Designing a nanobody against a Pseudomonas DUF2218 domain

The surface this nanobody covers on its target, a DUF2218 domain-containing protein from Pseudomonas, consists mostly of strands and mixes hydrophobic side chains with several arginines. Every structure and binding outcome here is a computer prediction, not a measurement.

Target: MLYVSQAQISNPQAAAYLARLCQHWGRAARVLYDGRQGVVLDERSRRILRLQGECLQITLQCYDLAALDALECSVGSQLGGLLLDPKQALDWQRCARQQVA

Starting nanobody: QVQLVESGGGLVQAGDSLRLSCAASGLTPFILDMGWFRQAPGREREFVASIDLYYGPIYGTDSVKGRFAISRDNAKNTMYLQMNSLKPEDTAVYYCAADVGTSLTEEFDYWGQGTQVTVSS

Numbering runs sequentially along each chain, without an antibody scheme. Each variant is compared with the working design, the best so far.

1. Problem: Would two CDR1 swaps, P to L at position 29 and F to I at position 30, loosen the nanobody's grip? Solution: No, the predicted grip stays about the same. Leucine touches target R50, as proline does. Isoleucine retains phenylalanine's contacts with target L32, Q37 and V39, loses Y33 and D34, and adds a backbone hydrogen bond to R50. Neither swap is kept.

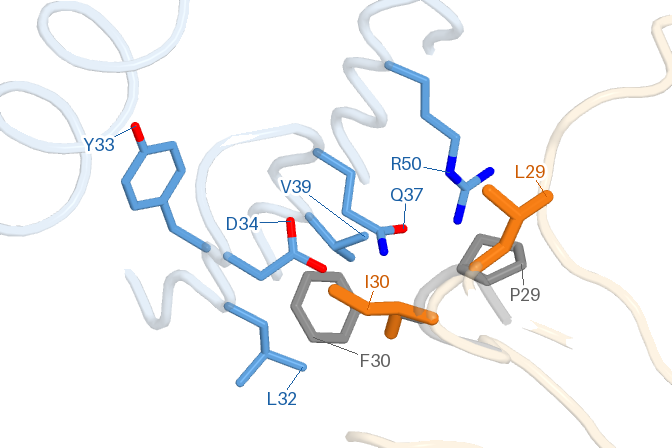
P to L at 29 and F to I at 30 near target L32, V39 and R50, with old side chains gray, new ones orange and target residues blue. Only one of the repeated predictions is pictured each time, with dashes for its possible hydrogen bonds; some don't hold up in repeat predictions, and the text doesn't count them.

2. Problem: Does Trp in CDR3, D to W at position 99, improve on the working design? Solution: No, computed binding is on a par. A salt bridge to target R97 gives way to packing against V4, I48, T59, Q61 and R97. The broad ring may compensate for the lost charge pair, but aspartate stays.

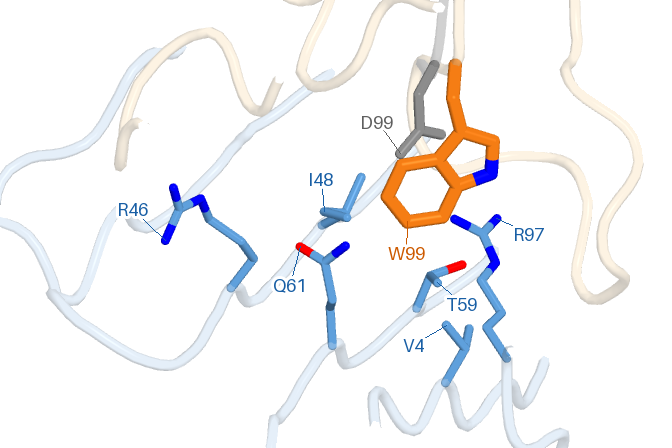
D to W at 99 among target V4, I48, T59, Q61 and R97.

3. Problem: Does D to E at position 99 affect binding at all? Solution: Yes, it weakens predicted binding. Glutamate keeps the charge that pairs with target R97, yet no reliable pose emerges, leaving no contacts to explain the decline. Aspartate remains.

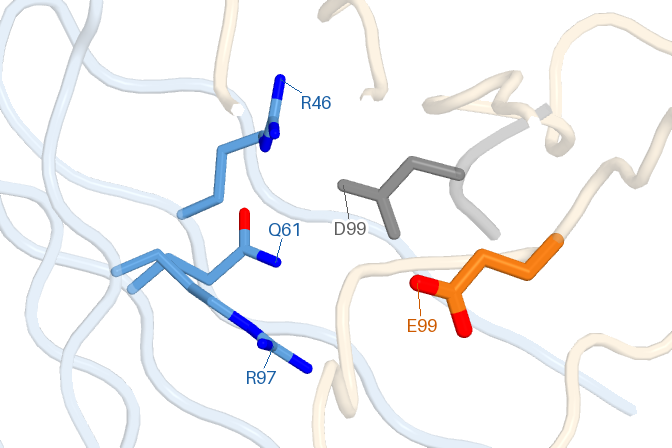
D to E at 99 with target R46, Q61 and R97.

4. Problem: Would Y to M at position 59, in CDR2, cost any grip? Solution: No, the modelled grip tightens. Neither side chain touches the target consistently, but nanobody Y55 gains contact with target Y63, so the effect may be indirect. M59 joins the working design.

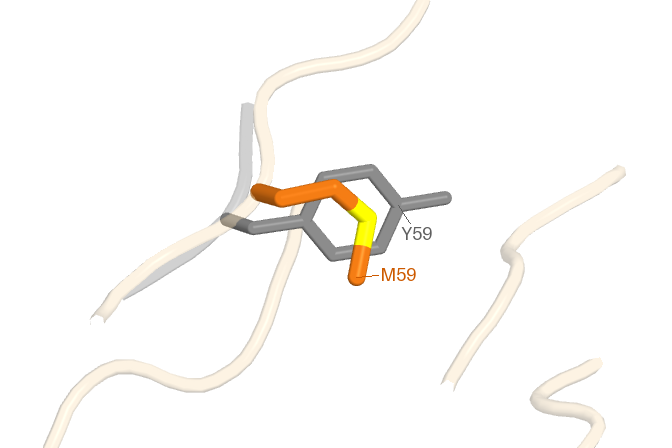
Y to M at 59, with no target residue near enough to show.

5. Problem: Is binding better with V to R at position 100, in CDR3? Solution: Yes, predicted binding improves. Valine's backbone hydrogen bond to target R50 is replaced by a normally unfavorable meeting of two positive charges. However, the pose shifts: CDR1 loses contacts with target R50 and Q37, while nanobody L32 and D33 engage target R46 through a backbone hydrogen bond and a salt bridge. That repositioning may outweigh the repulsion. R100 is kept.

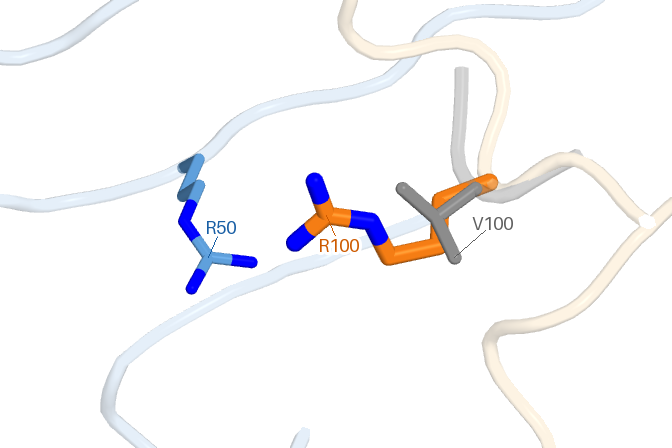
V to R at 100 beside target R50.

6. Problem: Do Y to A at position 54, in CDR2, and G to T at position 101, in CDR3, together change binding? Solution: Yes, they greatly weaken computed binding. Alanine loses tyrosine's packing on target R30, L32 and L41. Threonine presses on target I48, which glycine only grazes, and makes a backbone hydrogen bond to Q61. The pose moves, breaking nanobody D33's salt bridge to target R46. Blame cannot be divided here, and both swaps are dropped.

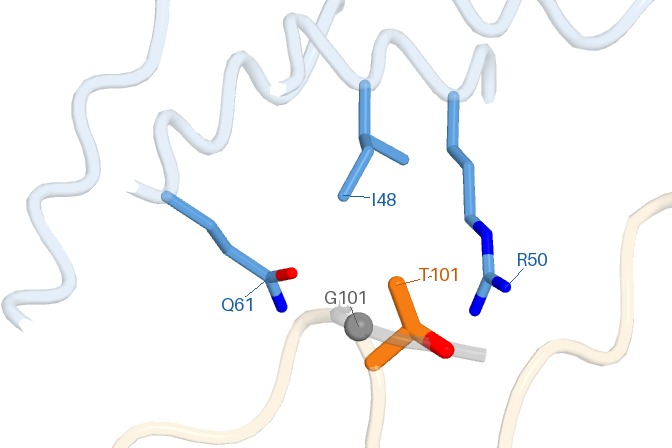
G to T at 101 near target I48, R50 and Q61.

7. Problem: Would the grip slacken with D to Y at position 52, in CDR2? Solution: Yes, the predicted grip loosens sharply. Tyrosine rests against target R46 but cannot reproduce aspartate's salt bridge. Nanobody Y54 and Y55 also lose target L32 and L41, respectively, so the damage may lie partly with these neighbors. D52 stays.

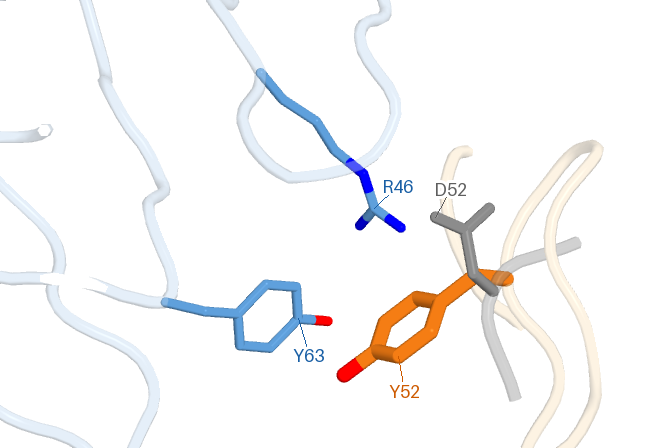
D to Y at 52 with target R46 and Y63.

8. Problem: Does F to Y at position 30 bind better than the working design? Solution: No, modelled binding is comparable. The ring still lies against target L32, D34, Q37 and V39, and the added hydroxyl bonds to the backbone of Y33 and D34. Those bonds may merely replace bonds to water. F30 is retained.

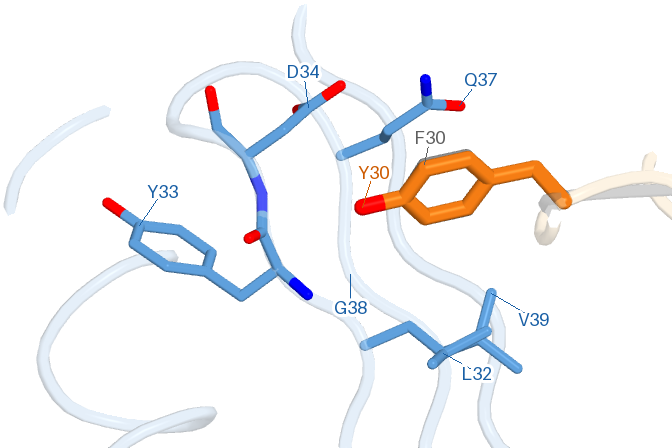
F to Y at 30 against target L32, Y33, D34, Q37 and V39.

9. Problem: Does P to M at position 29 make any difference? Solution: Not really, the prediction is neutral. Proline only brushes target L32, and methionine only brushes L32, Y33 and D34, suggesting a peripheral position. Proline stays.

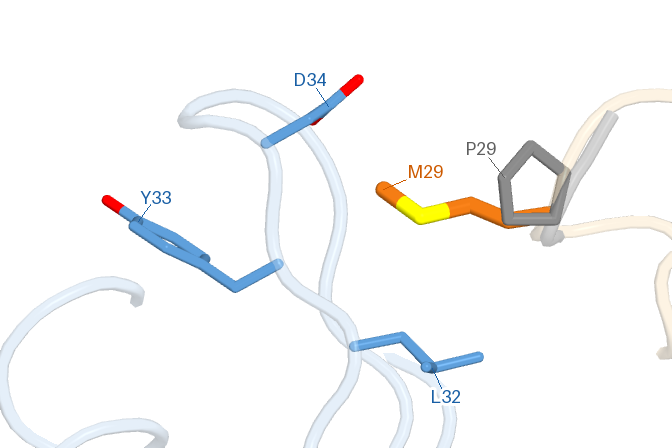
P to M at 29 near target L32, Y33 and D34.

10. Problem: Would F to S at position 30 loosen the hold? Solution: Yes, the computed hold is far weaker. All of phenylalanine's packing on target L32, Y33, D34, Q37 and V39 disappears, replaced by a backbone hydrogen bond to R50. Since tyrosine and isoleucine (alongside leucine at 29) are tolerated, this patch seems to need hydrophobic bulk. Serine is discarded.

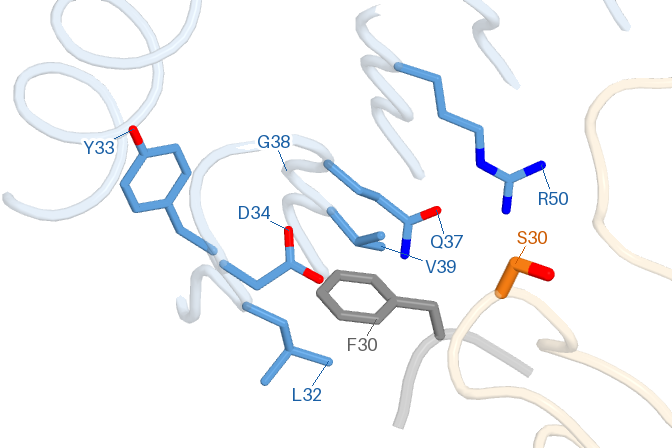
F to S at 30 with target L32, Y33, D34, Q37, V39 and R50.

11. Problem: Does Y to M at position 54 improve binding? Solution: No, predicted binding declines steeply. Methionine reaches target R30 and L41 but misses L32. A flexible chain apparently covers this patch less well than a flat ring, and tyrosine stays.

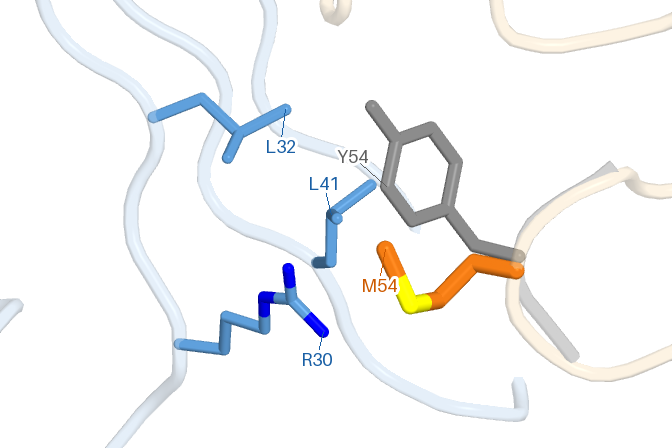
Y to M at 54 beside target R30, L32 and L41.

12. Problem: Does Y to S at position 54 do anything to binding? Solution: Yes, it weakens modelled binding. Serine loses target L32 and scarcely reaches R30 and L41, while nanobody Y55 also loses L41. The contacts do not explain why serine costs less than methionine. Y54 remains.

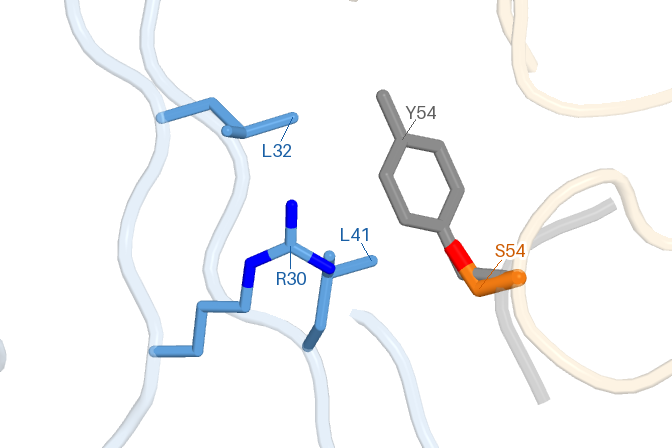
Y to S at 54 near target R30, L32 and L41.

13. Problem: Would P to S at position 57, in CDR2, with E to G at position 106, in CDR3, give up grip? Solution: No, the predicted grip tightens. Position 57 makes no lasting target contact either way. Glycine gives up most of glutamate's contact with target R97, and nanobody D99 and T105 lose their bonds to that arginine. These losses do not explain the gain, and neither swap can be credited alone. Both are carried forward.

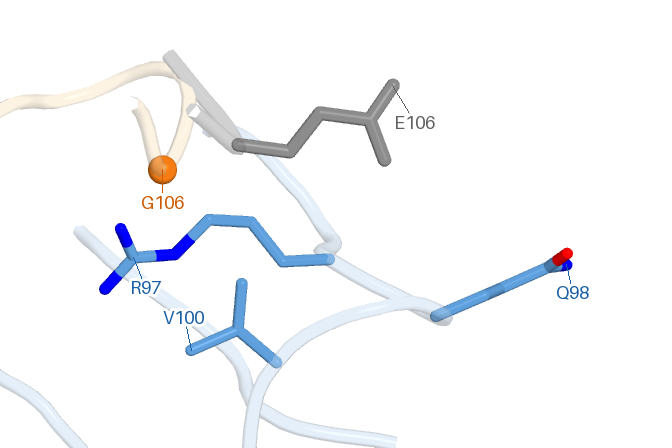
E to G at 106 near target R97, Q98 and V100.

14. Problem: On this updated working design, does D to Y at position 52 improve binding? Solution: No, computed binding is about level. The salt bridge to target R46 again goes, but tyrosine now packs on E43 as well as R46 and hydrogen bonds to the backbone of D42. Nanobody Y54 and Y55 keep their packing, which may explain the contrast with variant 7. D52 stays.

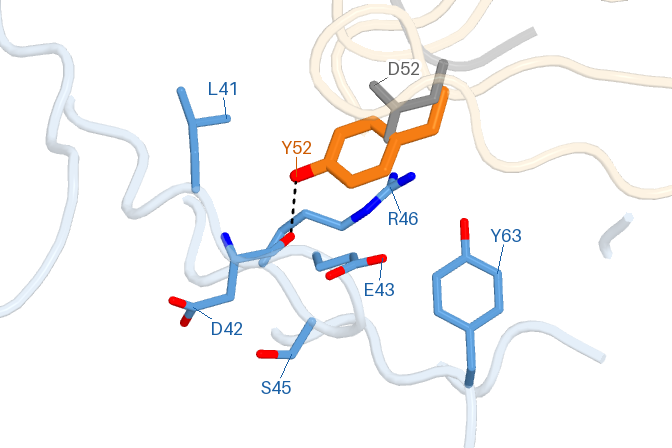
D to Y at 52 among target D42, E43 and R46.

15. Problem: Does G to S at position 101 matter to binding? Solution: Yes, it greatly weakens predicted binding, although serine gains a hydrogen bond to target R46. Glycine lies lightly over target I48, T59 and Q61. Any side chain may crowd this spot or restrict the loop, which would also fit threonine in variant 6. Glycine is retained.

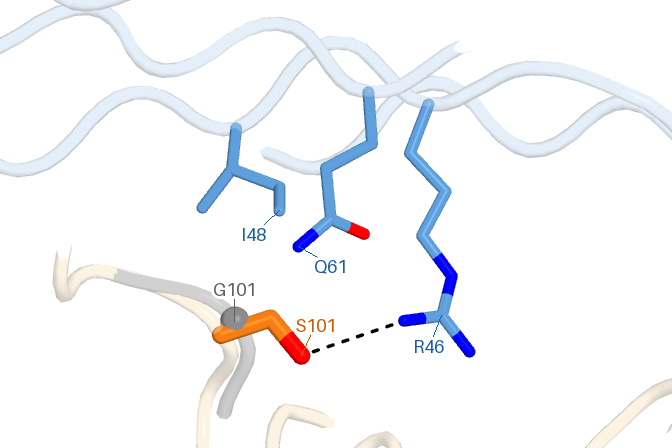
G to S at 101 with target R46, I48 and Q61.

16. Problem: Would Y to L at position 54 lose grip? Solution: Yes, the modelled grip loosens greatly. Leucine, like methionine, touches target R30 and L41 but not L32, and nanobody Y55 loses L41. Hydrophobicity alone seems insufficient, and tyrosine stays.

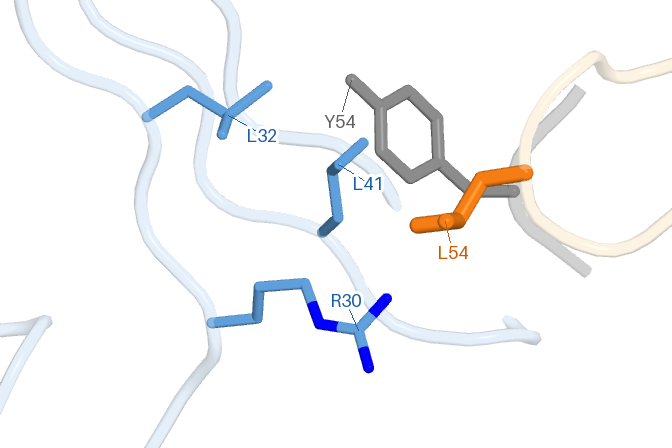
Y to L at 54 beside target R30, L32 and L41.

The best design is variant 13, carrying S57, M59, R100 and G106. It is predicted to bind far better than the start, with a confidently modelled interface.

Final nanobody: QVQLVESGGGLVQAGDSLRLSCAASGLTPFILDMGWFRQAPGREREFVASIDLYYGSIMGTDSVKGRFAISRDNAKNTMYLQMNSLKPEDTAVYYCAADRGTSLTGEFDYWGQGTQVTVSS

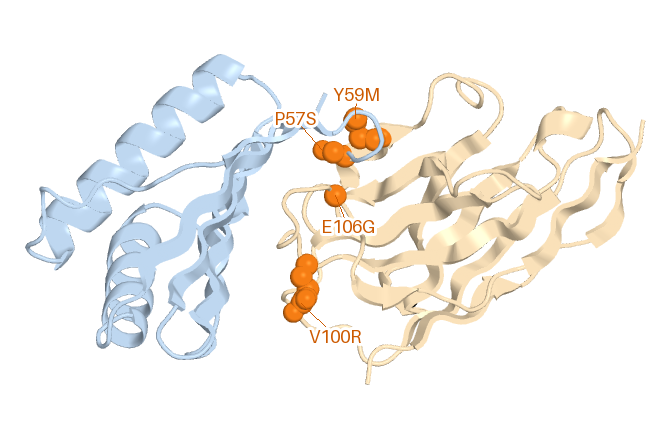
The whole final complex, target pale blue and nanobody pale orange, with side chains that differ from the start as orange spheres.

What does this target want? The predictions favor a bulky hydrophobic side chain at nanobody position 30, over target L32 and V39, and tyrosine at 54, spanning target R30, L32 and L41. Nanobody D33 and D52 pair with target R46, though tyrosine can stand in at 52 in one background. Nanobody L32, Y55 and L104 supply further packing, and T102 and S103 make backbone hydrogen bonds to target Q6 and R97, but these five were never varied.

The predictions also favor keeping glycine at 101, along with M59, R100 and the S57 and G106 pair, whose benefits appear indirect. They argue against serine at 30, small or aliphatic replacements at 54, glutamate at 99, and adding a side chain at 101, even one that gains a hydrogen bond.